An asparagine sits on a loop at the edge of this binding site, a polar landmark beside a sheet of leucines, valines and aromatic rings. It belongs to the target, a cupin type-2 domain-containing protein from Actinomycetes. The binder is a 63-residue minibinder that meets this surface with a helix and a set of strands.

Target sequence: MIGMRIAGGLLAVATLTAATACSTSDQTTHAKGTTAATASPAAMASSRPTETLKPLLQQALPNVKGKTFTSAIVDFPPNASALPHRHGKAFVYAYVLEGTVRSKLDDKPVTTYHQGENWVEQPGAHHVLTENVSSTKPAKLLVVFVSNTGDKLKVDDPKS

Starting binder: QNIDEYEIDLNEEGKEELSKAAMQALGGKKRITFRVGDYRLTLEKVEDENGEPRVVIRVRKLQ

The predicted pose of the binder on its target:
Amino acid sequence: MIGMRIAGGLLAVATLTAATACSTSDQTTHAKGTTAATASPAAMASSRPTETLKPLLQQALPNVKGKTFTSAIVDFPPNASALPHRHGKAFVYAYVLEGTVRSKLDDKPVTTYHQGENWVEQPGAHHVLTENVSSTKPAKLLVVFVSNTGDKLKVDDPKS
Amino acid sequence: QNIDEYEIDLNEEGKEELSKAAMQALGGKKRITFRVGDYRLTLEKVEDENGEPRVVIRVRKLQ
Repeated sequence: MIGMRIAGGLLAVATLTAATACSTSDQTTHAKGTTAATASPAAMASSRPTETLKPLLQQALPNVKGKTFTSAIVDFPPNASALPHRHGKAFVYAYVLEGTVRSKLDDKPVTTYHQGENWVEQPGAHHVLTENVSSTKPAKLLVVFVSNTGDKLKVDDPKS
Repeated sequence: QNIDEYEIDLNEEGKEELSKAAMQALGGKKRITFRVGDYRLTLEKVEDENGEPRVVIRVRKLQ
């Protein structure tokens, strides 16, 4: 019976003990010599790519004194996530050009937006979550801001 | 008439990427309109005199 192939396992015992010890990557004592100071999995798991914003047009609105129209592309590489942020007093429109993103504004539910869908953000809104849902495909947004001329368009939450 | 609307012509040099993105957002429609707070934004496909498509963006302040 032996069914467990335990015999096999046992025999492999002597084997590659060494190989297994390899995963002792930072094992302890002897690990020091070989513990290349590589990023640990935990460190990688806590770090995600961020989105990038590419301005396409910024113009004062001659028909609305003191206001500026800004449009941009926001690229979310695979796994990218934006830090929580606000857009100040700007009005924001976002349209999904490619891929799929997840968004949470203020205390509203997390909502998934697919290509061709859109949302708006009122002045003062807290964009708690914005992320690409895919680990393999990029996502891309067309965004439009209408803001007071000279205002910053995005302010990340302070770290704490 | 006091029409409080401004038109941004995307058929100018340096606006090709925005024009392409706006055309994609139109998704085959001639026009889409949406409200952003106190403003109405309209994306509209028009044709120049050579028949080539282009997009204009119109911004209107609502009362």

The asparagine is the target's N63, and in the starting design it makes backbone hydrogen bonds with the binder's D4 and V59. All structures and effects on binding here are computed rather than measured, and reflect how a structure prediction model judges the interface. Each mutant is built on the best design so far, called the baseline, and compared with it.

The first mutant carries Y6V, in the binder's first strand, and predicted binding is reduced. Y6 hydrogen bonds to the target's Q59 and lies against P62 and N63. With valine there, the binder cannot be placed on the target with confidence. Valine suits a strand, but it probably lacks the reach to cover this loop, and it has no hydroxyl to offer Q59.

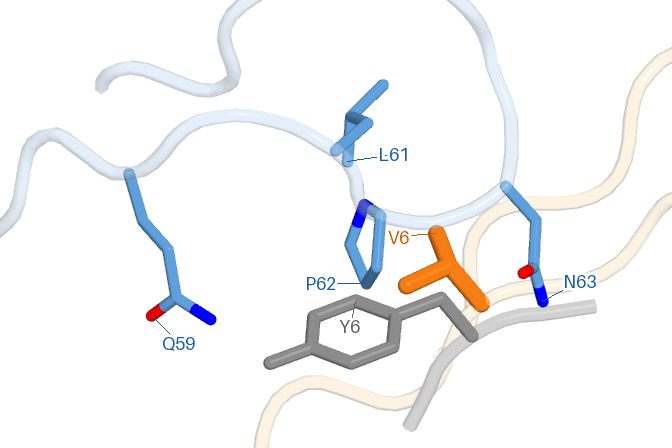
Y6V beside the target's Q59, L61, P62 and N63, with the old side chain in gray, the new one in orange and target residues in blue. Each close-up shows one of several predicted models, with close polar atoms joined by dashes; only those that persist from model to model count as bonds in the text.

Pairing E5I in the first strand with F34L in the second also reduces predicted binding. E5 only grazes the target's N63, while F34 rests against the target's Y93. The mutant has no reliable bound position. Losing a contact between aromatic rings is a plausible cause, although the two replacements cannot be separated here.

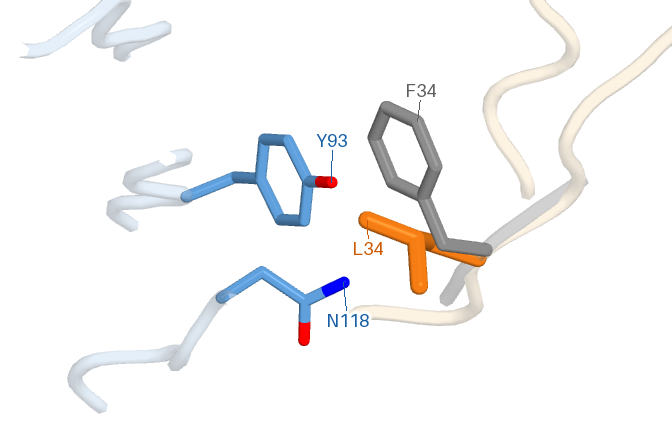
F34L near the target's Y93 and N118, with the mutant laid onto the baseline's pose.

K15N, in the loop before the binder's helix, leaves predicted binding essentially unchanged. The lysine leans on the target's L57, and the shorter asparagine hardly reaches it. That contact seems to contribute little, and the baseline keeps K15.

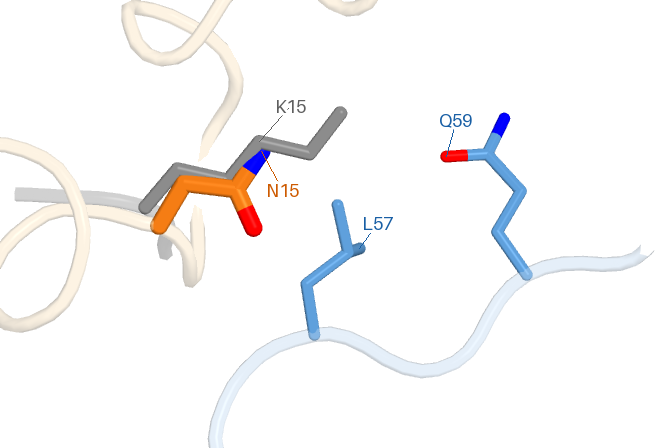
K15N with the target's L57 and Q59.

Y6W puts a larger ring on the first strand, and predicted binding drops. Where tyrosine fits against the target's Q59, P62 and N63, tryptophan leaves the binder's placement uncertain. With both a smaller and a larger side chain faring worse, the position appears to favor tyrosine's particular shape and hydrogen-bonding tip.

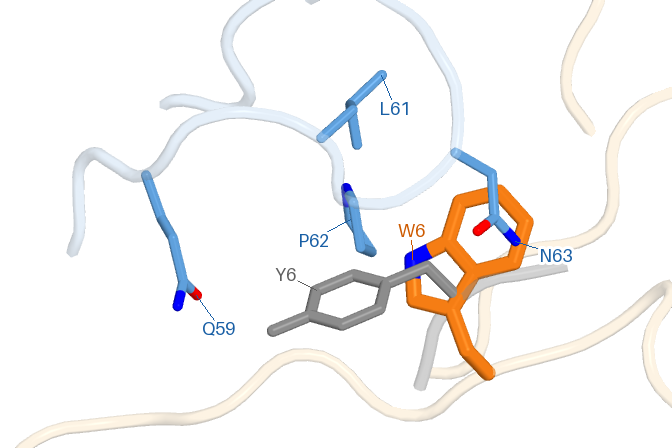
Y6W alongside the target's Q59, L61, P62 and N63.

Next come A25F in the helix and I57F in the fourth strand, which together reduce predicted binding. In the baseline, A25 sits against the target's Y95 and makes a backbone hydrogen bond with it, while I57 meets the target's F69. No dependable complex emerges with the phenylalanines. Either ring, or both, may crowd a spot that is already filled.

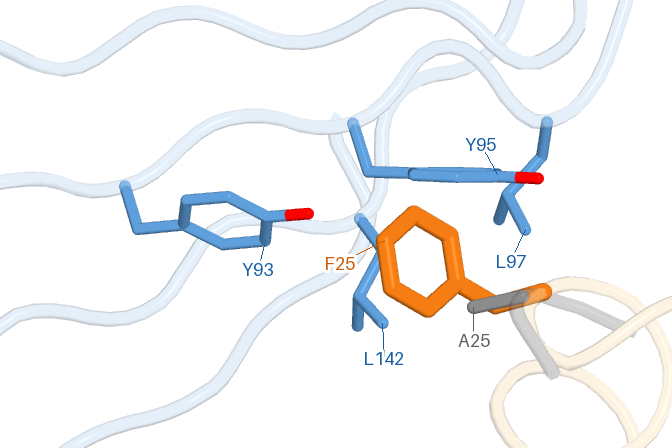
A25F among the target's Y93, Y95, L97 and L142, with the mutant overlaid on the baseline's pose.

With E5I and F34V in the first two strands, predicted binding is again reduced. The baseline has E5 brushing the target's N63 and F34 against Y93, but the mutant's position is too uncertain to read new contacts from. Both mutants containing E5I also shrink F34, so the cost could come from the lost charge, the lost ring or both.

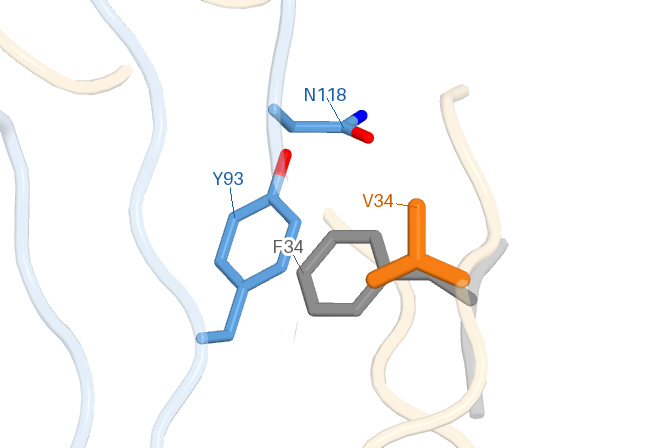
F34V next to the target's Y93 and N118.

G14I, in the loop leading into the helix, lowers predicted binding. G14 has only glancing contact with the target's L56, yet the isoleucine mutant finds no convincing place on the target. The contacts do little to explain this. Glycine allows backbone angles that a branched residue resists, so the loop may need it to turn.

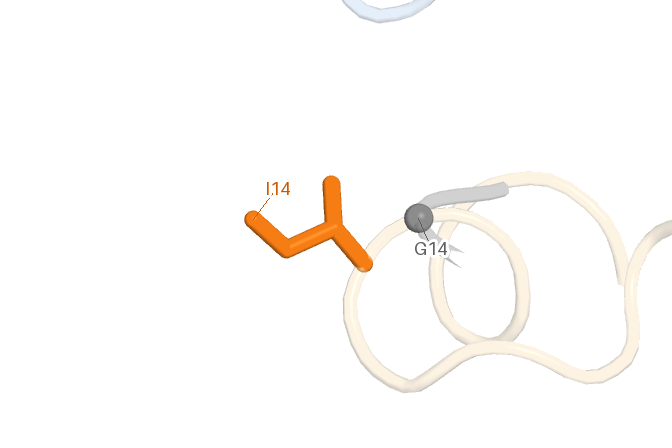
G14I with the mutant laid onto the baseline's pose and no target residue close enough to draw.

L43F, in the third strand, improves predicted binding by a large margin. The leucine has no lasting contact with the target, whereas phenylalanine reaches the target's L142. The longer, flat side chain probably fills a gap between the proteins and buries more hydrophobic surface. L43F is carried forward in the new baseline.

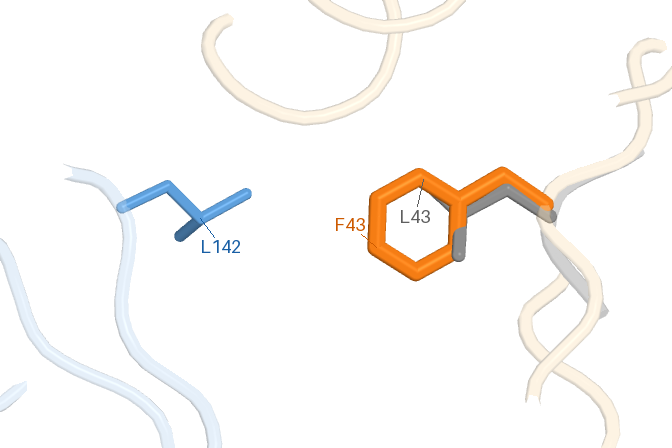
L43F and the target's L142.

E13D shortens a side chain in the loop before the helix, and predicted binding falls sharply. Neither glutamate nor aspartate keeps a contact with the target, so the interface offers no explanation. The charge is the same, which leaves an effect on the binder's own loop shape as one possibility.

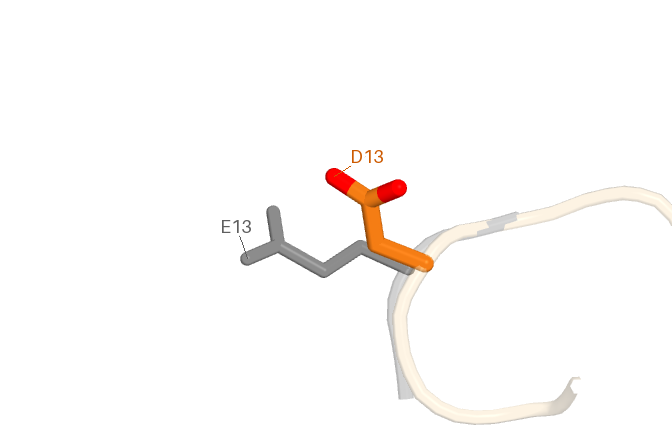
E13D, with no target residue near enough to be shown.

Near the binder's N-terminus, I3P greatly reduces predicted binding. Isoleucine and proline both just skim the target's N63, so again the contacts do not account for the result. Proline restricts the backbone next to the binder's D4, which hydrogen bonds to N63, and that might matter in this baseline.

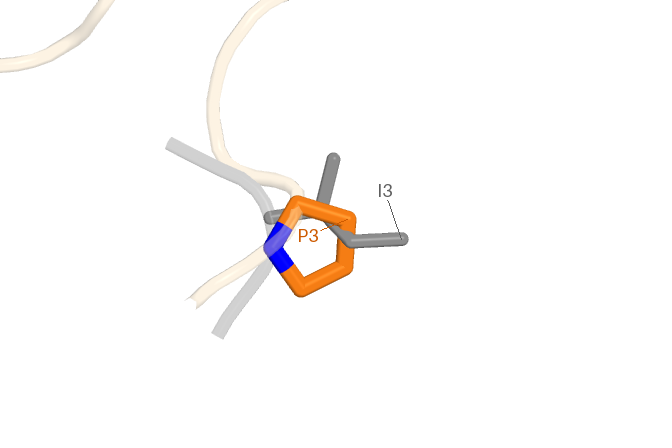
I3P, with no target residue within drawing distance.

K61Q, in the fourth strand, brings another large reduction in predicted binding. In the current baseline K61 makes only slight contact with the target's V64, but with glutamine the bound arrangement becomes uncertain. So faint a contact is a poor explanation, and the lysine's positive charge may matter in a less direct way.

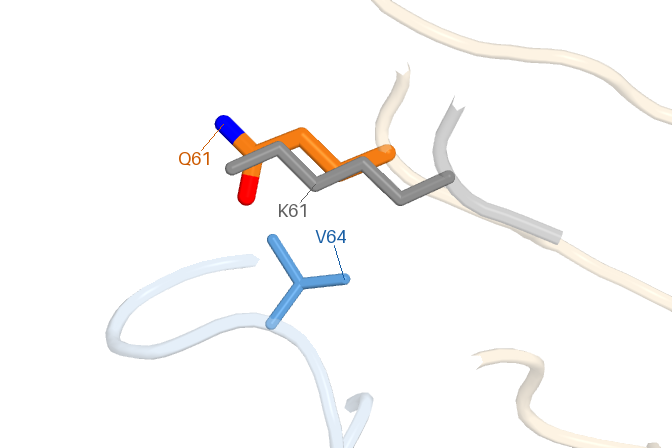
K61Q beside the target's V64.

Combining I3P with I57V in the fourth strand leaves predicted binding far below the baseline. Position 3 still grazes the target's N63, and valine still meets the target's F69, though with one carbon fewer than isoleucine. I3P alone causes a large drop on this baseline, so the mutant says little about I57V itself.

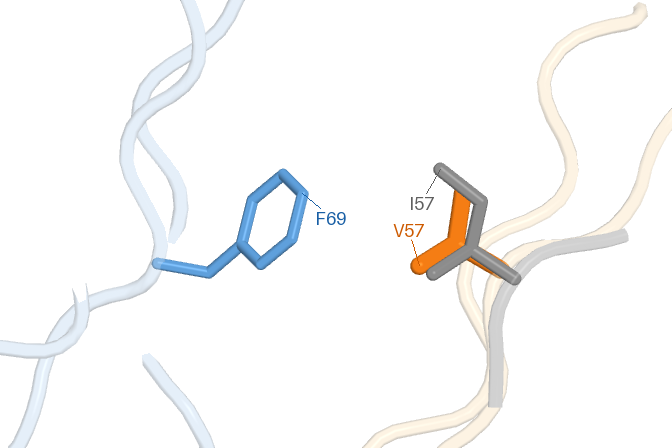
I57V against the target's F69.

In the helix, E17L strongly reduces predicted binding. E17 lies along the target's K54 and L56 and forms a salt bridge with K54. Leucine keeps only the L56 contact, the binder shifts, and the binder's K15 comes away from the target's L57. The charge pair probably helps set the helix in position, a job that a nonpolar side chain cannot do in the same way.

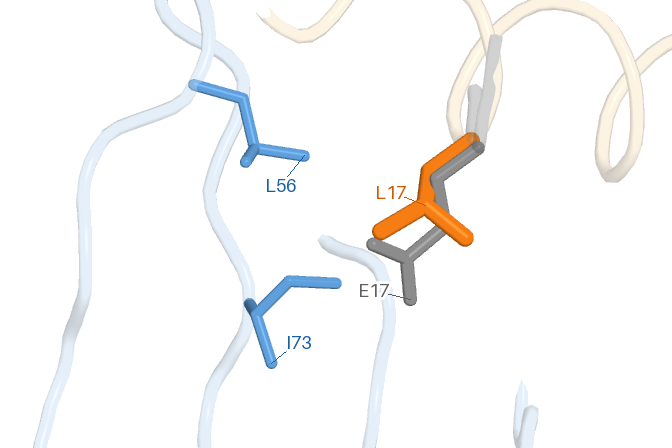
E17L near the target's L56 and I73, with the old binder laid onto the new pose.

A21Y and Q24W add two aromatic rings to the helix, and predicted binding is much reduced. In the baseline, A21 tucks against the target's L97 and L142, while Q24 touches L97 and hydrogen bonds to its backbone. Both new rings still touch L97, but Y21 trades L142 for the target's I73, W24 lacks the hydrogen bond, and the binder moves. The helix seems to sit too close for this much bulk, though neither replacement is tested alone.

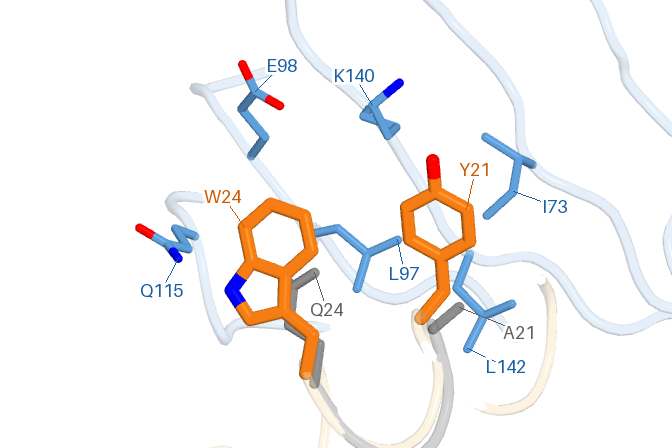
A21Y and Q24W with the target's I73, L97, E98, Q115, K140 and L142.

When Y6N in the first strand joins K61Q in the fourth, predicted binding drops steeply. In this baseline Y6 hydrogen bonds to the target's Q59 and covers L61, P62 and N63, while K61 brushes the target's V64. The mutant yields no trustworthy placement. Asparagine is unlikely to cover the surface that a ring does, but K61Q is already very costly alone, so the share due to Y6N is unknown.

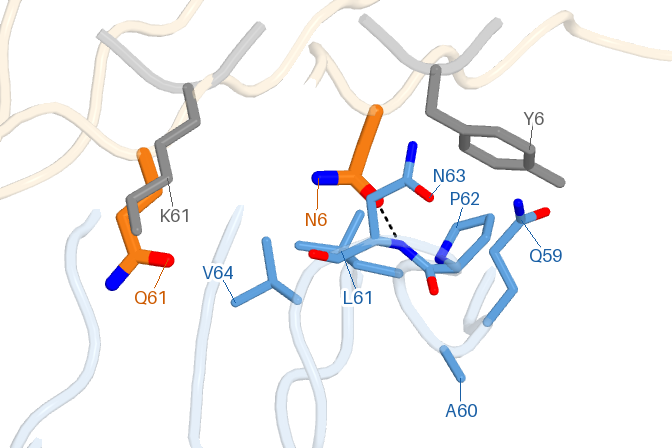
Y6N and K61Q along the target's Q59, A60, L61, P62, N63 and V64.

D4H in the N-terminal loop, together with I57L in the fourth strand, also cuts predicted binding heavily. The original residues supply a backbone hydrogen bond to the target's N63 and hydrophobic contact with its F69, respectively, and the mutant cannot be positioned reliably. Histidine removes a negative charge and leucine moves a branch point, so either could unsettle the local fit.

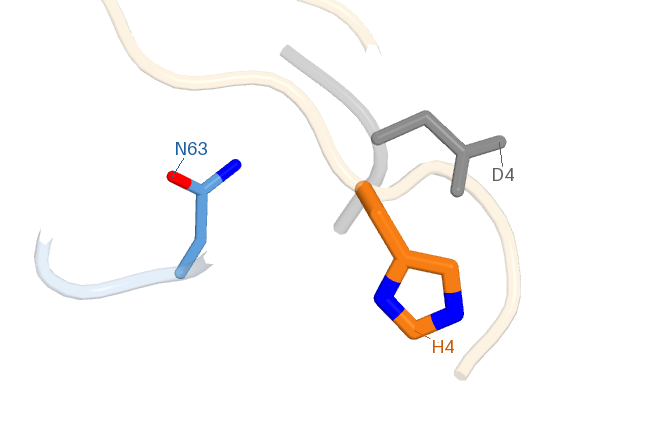
D4H next to the target's N63.

F34V, this time alone, reduces predicted binding. From its place on the second strand, valine still touches the target's Y93, but elsewhere the binder's Y6 loses contact with the target's L61. The full ring probably covers Y93 better and helps seat the rest of the binder. That agrees with the earlier double mutants that shrink F34.

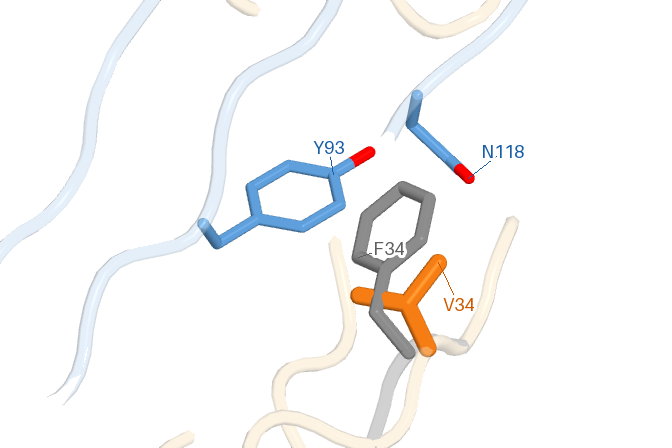
F34V with the target's Y93 and N118.

I3P paired with Y39I, in the third strand, improves predicted binding. P3 has no persistent target contact, where I3 grazes the target's N63. Y39 spans the target's V64, F91 and V146, and isoleucine keeps only V64. Its neighbors adjust: the binder's V36 picks up V146, and the binder's L41 moves from the target's V144 to F69.

Since I3P alone fares much worse on the same baseline, Y39I makes the difference when proline is present, perhaps because a compact, strand-favoring side chain lets the sheet settle against the target. Whether proline helps in this setting is unknown. Both replacements enter the baseline.

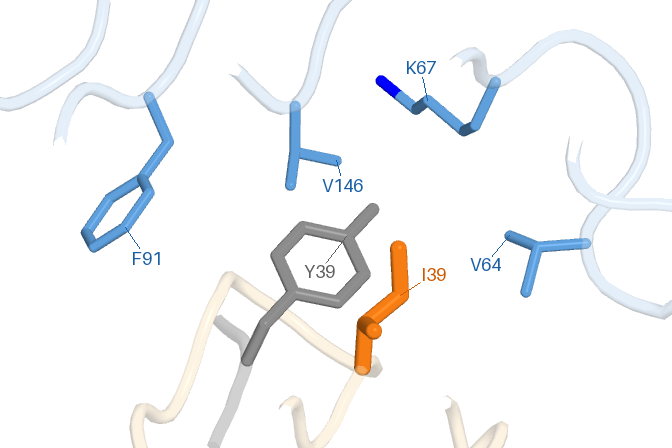
Y39I among the target's V64, K67, F91 and V146.

A22M, in the helix, improves predicted binding further. Alanine scarcely reaches the target's L142, while methionine rests against it. Other contacts form too, between the binder's I8 and the target's L57, the binder's F34 and the target's V120, and the binder's F43 and the target's Y93. A flexible, unbranched side chain can probably fill the space here without pushing the helix away. The replacement is kept.

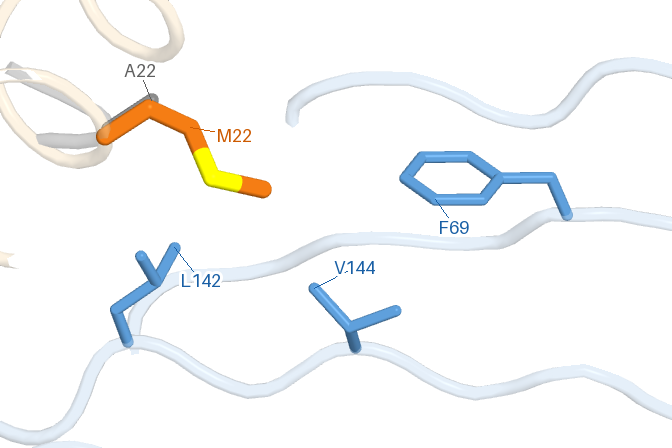
A22M with the target's F69, L142 and V144.

The best design overall therefore carries I3P, A22M, Y39I and L43F. Its predicted binding is greatly improved over the starting design, and its interface is modelled with confidence.

Final binder: QNPDEYEIDLNEEGKEELSKAMMQALGGKKRITFRVGDIRLTFEKVEDENGEPRVVIRVRKLQ

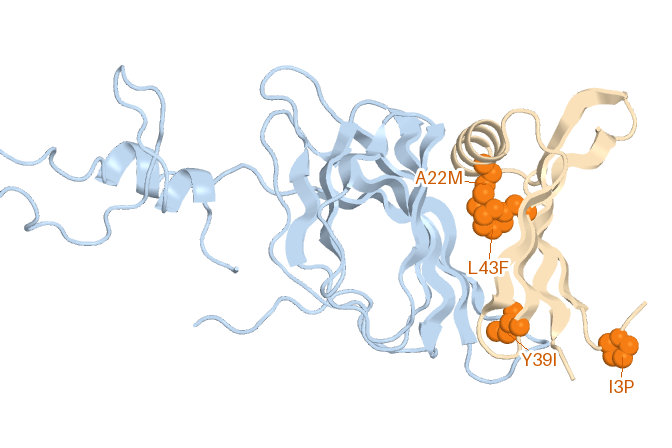
The whole final complex, with the target in pale blue, the binder in pale orange and the side chains that differ from the start as orange spheres.

The predictions favor a binder that covers this target's hydrophobic sheet with side chains sized to the available room. That means phenylalanine at binder position 43, which ends up against the target's Y93 and V144, and methionine at 22, reaching the target's L142. They favor keeping the ring at 34, over the target's F91, Y93 and V120, and a compact isoleucine at 39, at least alongside P3. The binder's I8, L41 and I57 surround the target's F69 with aliphatic side chains, and the binder's L18 and V36 extend the nonpolar face.

Around that core, the favored design keeps specific polar contacts: tyrosine at 6 for the target's Q59 and the adjoining loop, glutamate at 17 for the target's K54, glutamine at 24 for the backbone of the target's L97, and backbone hydrogen bonds from positions 4 and 59 to the target's N63. The predictions argue against resizing the binder's Y6, shrinking F34 or giving up the salt bridge. Large rings at 21, 24, 25 and 57 also look unfavorable, though that evidence comes only from paired replacements. Finally, they favor leaving the binder's E13, G14 and K61 alone, since replacing them reduces predicted binding even though they have little or no contact with the target.